The target is a NUDIX hydrolase from Luteipulveratus.

Target sequence: MRSTVRVLLVDDQDRVLLFQDSDPGIDKTWWILPGGGIDPGESELDAVVREIDEETGLALGRAAVLGPLARRHVVHGYSDQVVDQDDAFYVARVATFEVSTVGFTPEEQVTIQQHRWWSRADVLAATDEIWPANLMDLWDLVGVTKAWPVVLDQVEESSVPASLGHHGAVQDR

Starting minibinder sequence: MPHRLRKAIRGYRRMAGILANARRRGGEVPPASIERAERALEAQAEYVEELYREWLEARRRAQ

In silico complex, binder last:
């Protein structure tokens, strides 16, 4: 089980930042919210601040981070593994800024193809796969703080369906 | 273990797994993409080793 934070960074033009992630083993891409795993002994808030600094270069103030607005369990099937993951979704409003990827590892520079600020119209018109698939629902929750946190249904979001791998039946170390 | 080192090791394992799968799938992945990923895996390994050495040195100085 992996615990993660995911962040709706909403700029002053009402756009959210997404990264285009990839599974090069199968030539598959999708767009994903910034975020990542929570370290041992790390709070969710600290993980949000750390991940945003690493992935964008933005020194996000703790006071600017609101949430969690939603929680979910997700199964991610990849070409090399299946990951069971608990997501906590946060939001922060930011001034428009230029994203810096100097904090990416060599692996991330290969697997993350690009980044883009998406408007609501962009998301609604998108033919590209976006994780979370219900991004618009989450974005609509930003102004509805009385509902926070919404516990979402368990879902699967995969580059390779979890059912196609030999998970638990085949040793892969 | 520091956060940066933990993340670097996880990235190395992920990239190694991606390459192993790409090699099993044959020609579905462009050769240039495999070559770039192989170079990135080597660079990631060097990054892991650098972070590991820095961690050990920092621990020695803190004693």

Every structure and every outcome described here is a computational prediction, not a measurement.

The first variant is G11->Y, in the binder's first helix, where the glycine only grazes the target's E107. Predicted binding is weaker, and the starting sequence remains the working design. The variant cannot be placed on the target with confidence, so there are no new contacts to read. A plausible inference is that a position lying close to the target with no side chain has too little room for an aromatic ring.

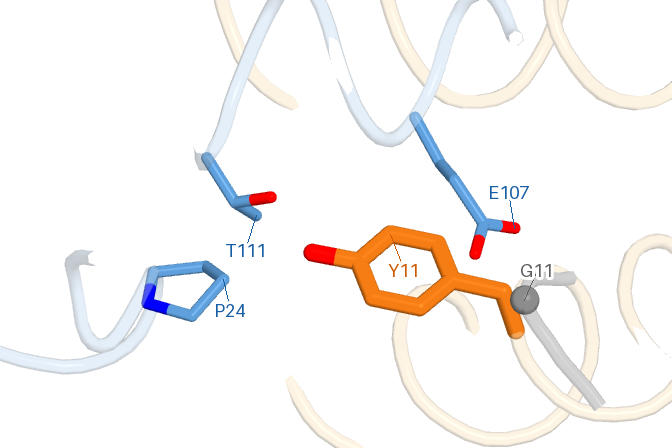
G11->Y near target residues P24, E107 and T111, with the old side chain in gray, the new one in orange and the target's residues in blue. These views use one predicted model apiece and draw its polar contacts as dashes; the description keeps to bonds found in a majority of the models.

V29->L changes the loop between the binder's two helices, where the valine rests against the target's G25. This mutation is predicted to boost binding, and it enters the working design. The leucine keeps the G25 contact and also reaches the target's I26. Its extra carbon probably lets it cover more of the nonpolar surface of this target loop.

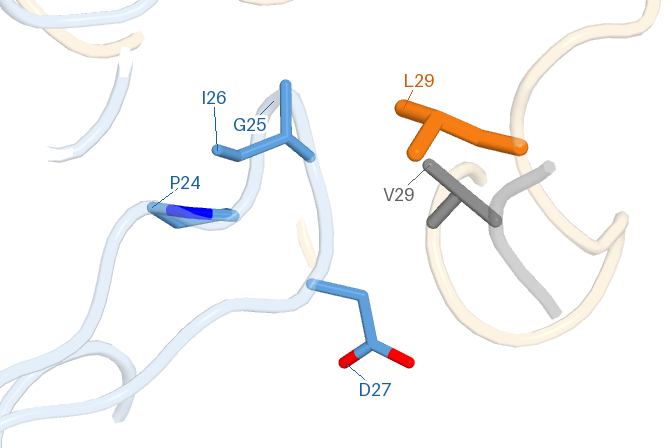
V29->L with target residues P24, G25, I26 and D27.

Back on the first helix, K7->Y replaces a lysine that forms salt bridges with the target's E54 and E108. The variant scores far below the working design and is dropped. No reliable binding arrangement emerges for it. Lysine carries a positive charge on a flexible arm, well suited to a spot between glutamates, whereas tyrosine is neutral, stiff and bulky. Losing that charge pairing is the likely cause, perhaps compounded by crowding.

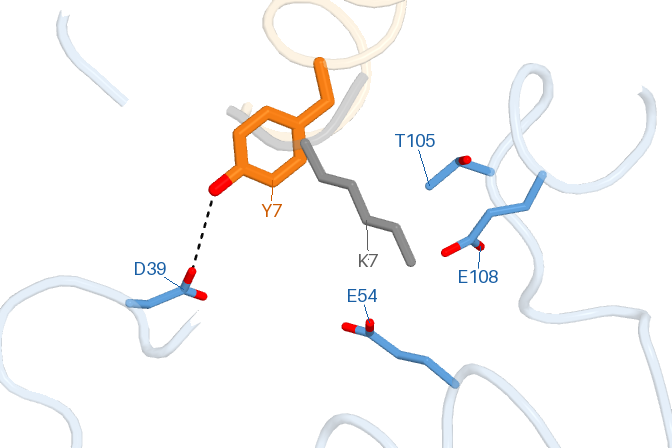
K7->Y with target residues D39, E54, T105 and E108.

Further along the same helix, R14->V removes an arginine that is salt-bridged to the target's E107. Predicted binding is much weaker, so the arginine stays. Here too the model finds no convincing way to dock the binder. Valine is short, cannot hydrogen bond through its side chain, and branches close to the backbone, which helices tend to dislike. Any of these could matter, so this result alone does not show that the charge is required.

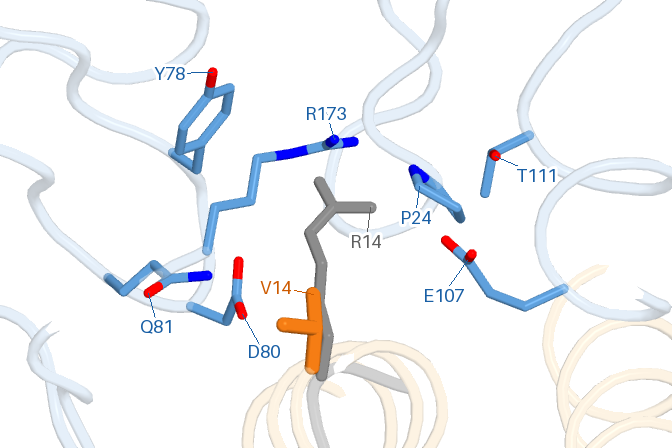
R14->V, with the variant laid onto the earlier design's pose, among target residues including Y78, D80, Q81 and E107.

S33->N lies early in the second helix, at a serine with no consistent target contact. The change is expected to help and is carried forward. The asparagine just brushes the target's D27. Its longer, amide-tipped side chain may offer that aspartate a polar partner, although so faint a contact is only a partial explanation.

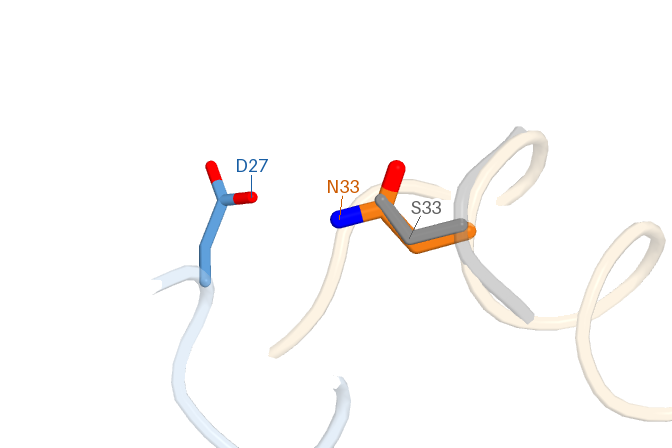
S33->N beside the target's D27.

R14->N + R24->E alters two arginines of the first helix. R14 pairs with the target's E107, while R24 hydrogen bonds to the backbone of the target's H167. The variant scores level with the working design, and neither mutation is kept. N14 hydrogen bonds to the target's Q81, E24 makes only glancing contact with the target's Q171, and the binder's M15 now lies against the target's E107.

Compare this with the valine at position 14. The salt bridge can evidently be given up, at least in this combination, and a polar side chain that finds another partner may be enough. The two mutations could also be offsetting each other.

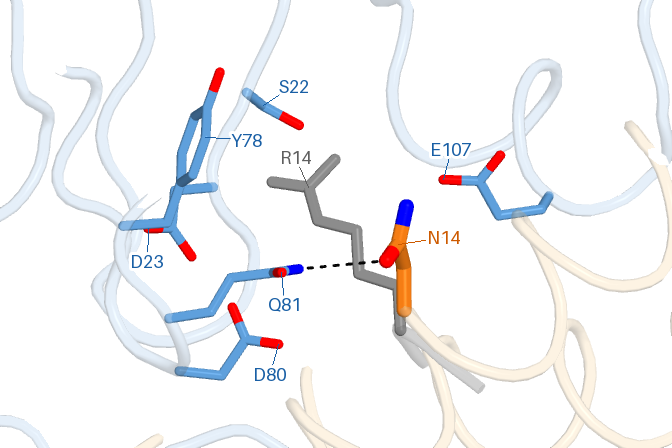
R14->N with target residues including Y78, D80, Q81 and E107.

L51->A shortens a second-helix leucine that has no lasting contact with the target. Predicted binding is stronger, and the alanine joins the working design. It makes no steady contact either, but elsewhere the binder's R10 settles against the target's R2, and the binder's M15 against the target's E107. The effect seems to be indirect, perhaps a small shift in how the helices sit. Contacts at position 51 do not explain it.

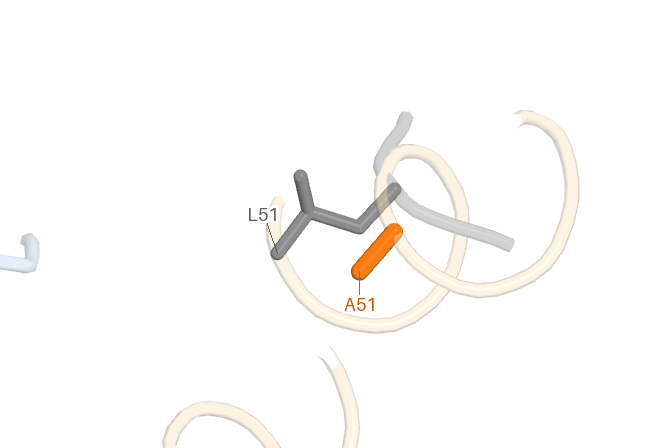
L51->A, with no target residue close enough to be drawn.

I18->V + Q44->M puts one mutation in each helix. I18 touches the target's P24 and D80, and Q44 lies along the target's E107 and hydrogen bonds to its backbone. Together they are predicted to diminish binding sharply, and both are discarded. V18 keeps the isoleucine's partners, while M44 touches the target's P106 and E107 without the hydrogen bond. The binder's M15 moves from E107 to P24 on the target, and the binder's R10 and A40 lose touch with the target's R2 and V110, respectively. Since methionine has no amide to donate a hydrogen bond, position 44 is the likelier source of the loss, but the pair does not separate the two effects.

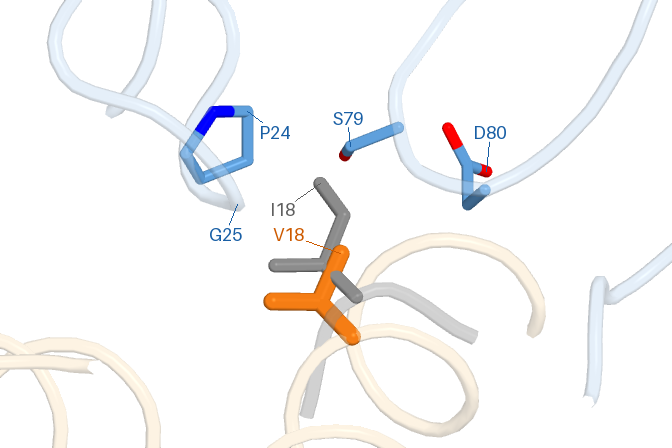
I18->V with target residues P24, G25, S79 and D80.

I18->R + A43->F enlarges both the isoleucine that meets the target's P24 and D80 and a second-helix alanine that meets the target's P106. Predicted binding is essentially unchanged, and the working design stays as it is. R18 forms salt bridges with the target's D23 and D80 and leans on Y78, but leaves P24. F43 still contacts P106, and the binder's M15 picks up the target's P24 and V110. More contacts need not mean a better design: the cost of pulling charged groups out of water and immobilizing a long side chain may cancel the gain, or one mutation may mask the other.

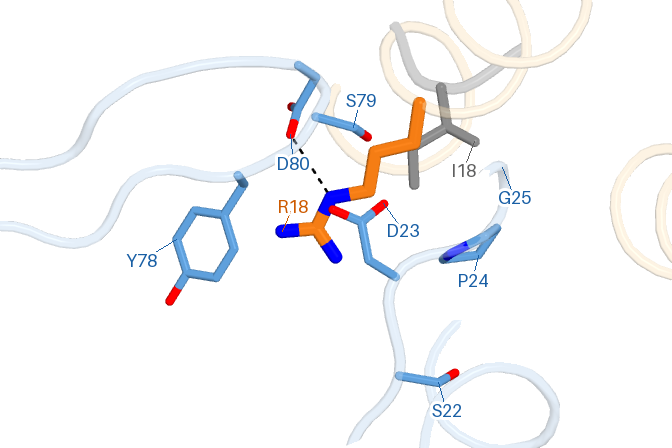
I18->R with target residues including D23, P24, Y78 and D80.

R24->A trims an arginine that, in the current model, only skims the target's H167. The variant scores about the same as the working design and is not adopted. The alanine has no stable partner on the target. Along with the earlier variant carrying glutamate here, this suggests that the side chain at position 24 contributes little.

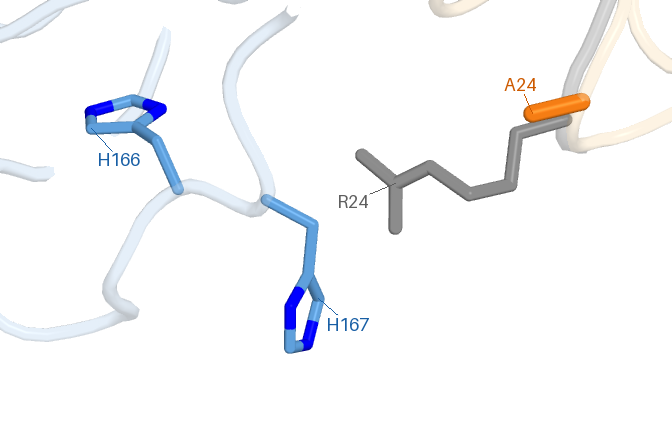
R24->A near target residues H166 and H167.

Both mutations of A32->E + Q44->M fall in the second helix. A32 has no regular target contact, and Q44 sits against the target's E107, hydrogen bonded to its backbone. This pair is expected to hurt badly and is set aside. E32 finds no partner, and M44 again touches the target's P106 and E107 with no hydrogen bond. Two different pairs containing Q44->M have now fared poorly, which strengthens the suspicion that nonpolar contact cannot replace the glutamine's amide. Methionine has not been tried alone, however, and E32 adds negative charge to a binder facing an acidic surface.

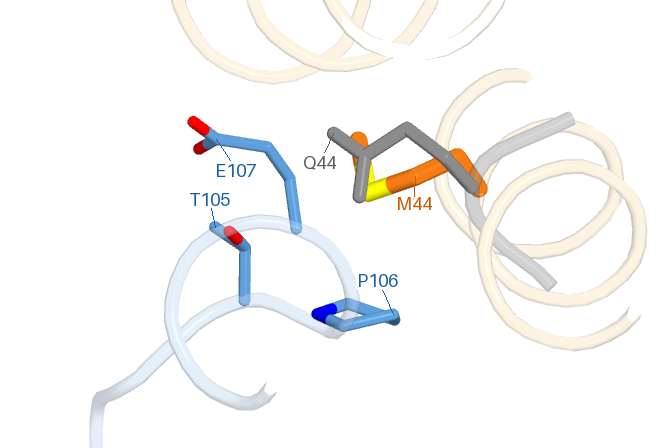
Q44->M with target residues T105, P106 and E107.

N21->S + L29->V changes a first-helix asparagine that hydrogen bonds to the backbone of the target's S79, and returns the loop leucine, which rests on the target's G25, to valine. The variant scores above the working design and replaces it. S21 preserves the hydrogen bond and also nestles against S79, while V29 only lightly touches the target's P24 and G25. Elsewhere, the binder's R25 meets the target's I26 and the binder's N33 hydrogen bonds to the target's D27, though Q44 loses its close packing with the target's E107.

The shorter serine may let this end of the binder seat more snugly, but neither mutation can be credited alone. Notice that leucine's earlier advantage does not make it necessary once its surroundings change.

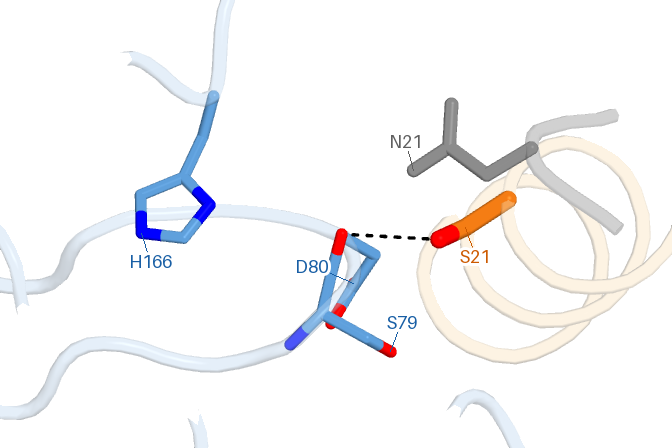
N21->S with target residues S79, D80 and H166.

H3->L + R24->M affects opposite ends of the first helix. H3 fits against the target's D39, R50 and E54 and hydrogen bonds to each, while R24 now lies against the target's G168, bonding to its backbone. Predicted binding is far weaker, and the working design keeps both original residues. L3 retains only a contact with D39, and M24 touches the target's H167 and G168. Because position 24 has tolerated other substitutions, the histidine is probably the important loss. Its ring can both donate and accept hydrogen bonds, which suits a cluster of mixed charges, and leucine can do neither.

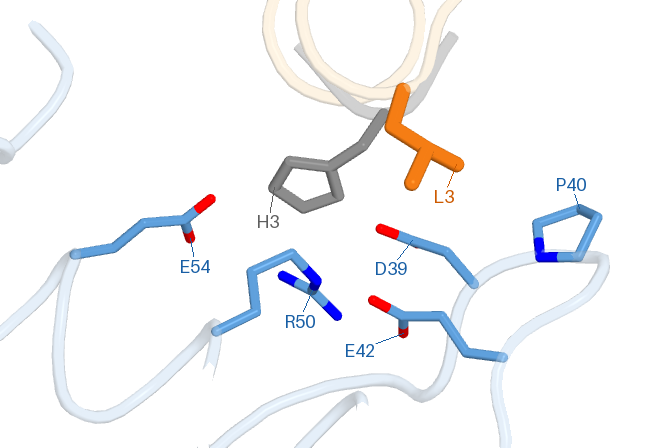
H3->L with target residues D39, P40, E42, R50 and E54.

Q44->E swaps the amide of the glutamine that hydrogen bonds to the backbone of the target's E107 for a carboxylate of nearly the same shape. This single mutation is predicted to diminish binding greatly and is not retained. E44 still makes a backbone hydrogen bond to E107 in the model, and it also touches the target's P106, so the bond alone is not sufficient. The likely trouble is a negative charge beside the target's E107 and E108. Taken with the methionine variants, this points to a need for a side chain that is polar yet uncharged.

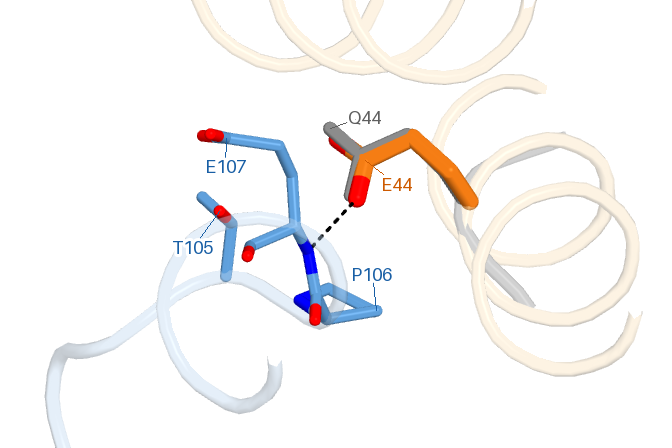
Q44->E with target residues T105, P106 and E107.

R4->K + I18->S combines two first-helix mutations. R4 has no persistent target contact, and I18 lies against the target's P24 and D80. Predicted binding is stronger, and both pass into the working design. K4 likewise has no steady partner, and S18 keeps only P24. The notable change is in the binder's R14, one helical turn away, which now lies against the target's Y78, D80 and Q81. A small side chain at 18 may leave room for the arginine to settle there, although a contribution from K4 cannot be excluded.

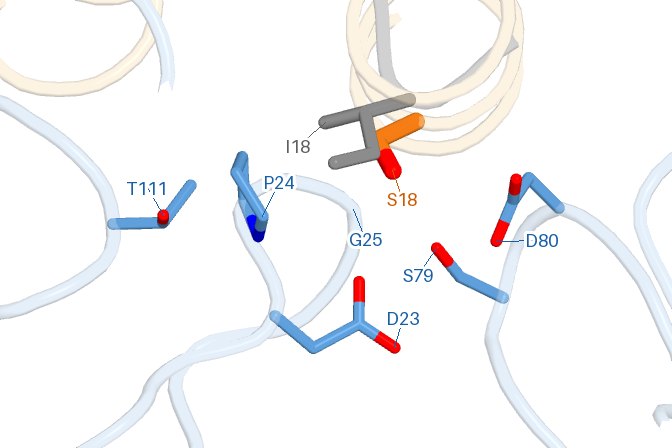
I18->S with target residues including D23, P24, S79 and D80.

R10->E reverses the charge of a first-helix arginine that sits against the target's R2, positive beside positive. Predicted binding hardly moves, and the arginine is retained. The glutamate forms no lasting contact, so the salt bridge one might expect never appears. Relief of repulsion may be balanced by the lost packing, or this position may simply matter little.

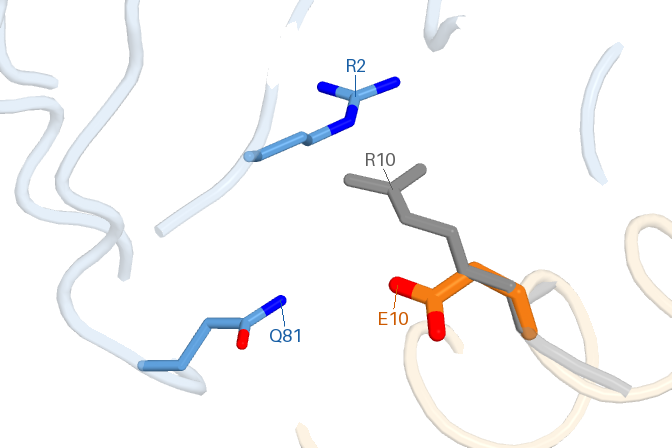
R10->E with target residues R2 and Q81.

The best design overall is the one produced by the R4->K + I18->S variant. It carries R4->K + I18->S + N21->S + S33->N + L51->A, with position 29 back at valine. It scores far above the starting design, and its interface is predicted with confidence.

Final sequence: MPHKLRKAIRGYRRMAGSLASARRRGGEVPPANIERAERALEAQAEYVEEAYREWLEARRRAQ

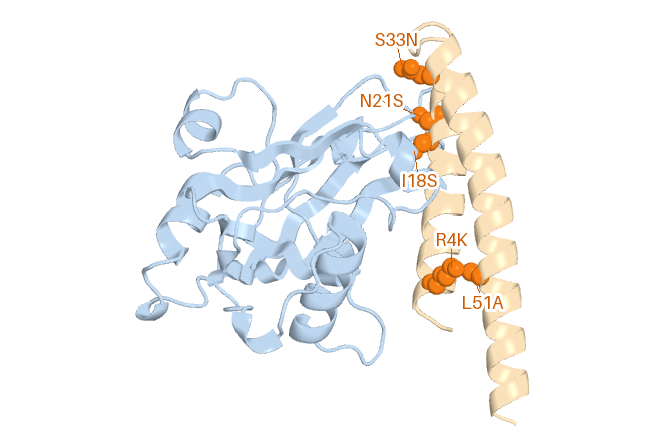
The whole final complex, with the target in pale blue, the binder in pale orange and the side chains that differ from the start as orange spheres.

For this target, the predictions favor a binder that meets its charged surface with well-matched polar groups. That means histidine at binder position 3 for the target's D39, R50 and E54, a positive side chain at 7 for E54 and E108, and a neutral amide at 44 for the backbone of E107. Position 14 appears to prefer a polar side chain, and in the final model its arginine lies along the target's Y78 and Q81 and forms a salt bridge with D80.

Around these anchors, the favored design has small serines at 18 and 21, facing the target's P24 and S79, an asparagine at 33 and an alanine at 51. Nonpolar contact comes from the binder's M15 on the target's P24 and E107, V29 on I26, A40 on V110, A43 on P106, and Y47 on T105 and P106, though most of these positions are little explored. Positions 10 and 24 look permissive. The predictions argue against tyrosine at 7 or 11, valine at 14 and a negative charge at 44, and, less directly, against nonpolar replacements at 3 and 44.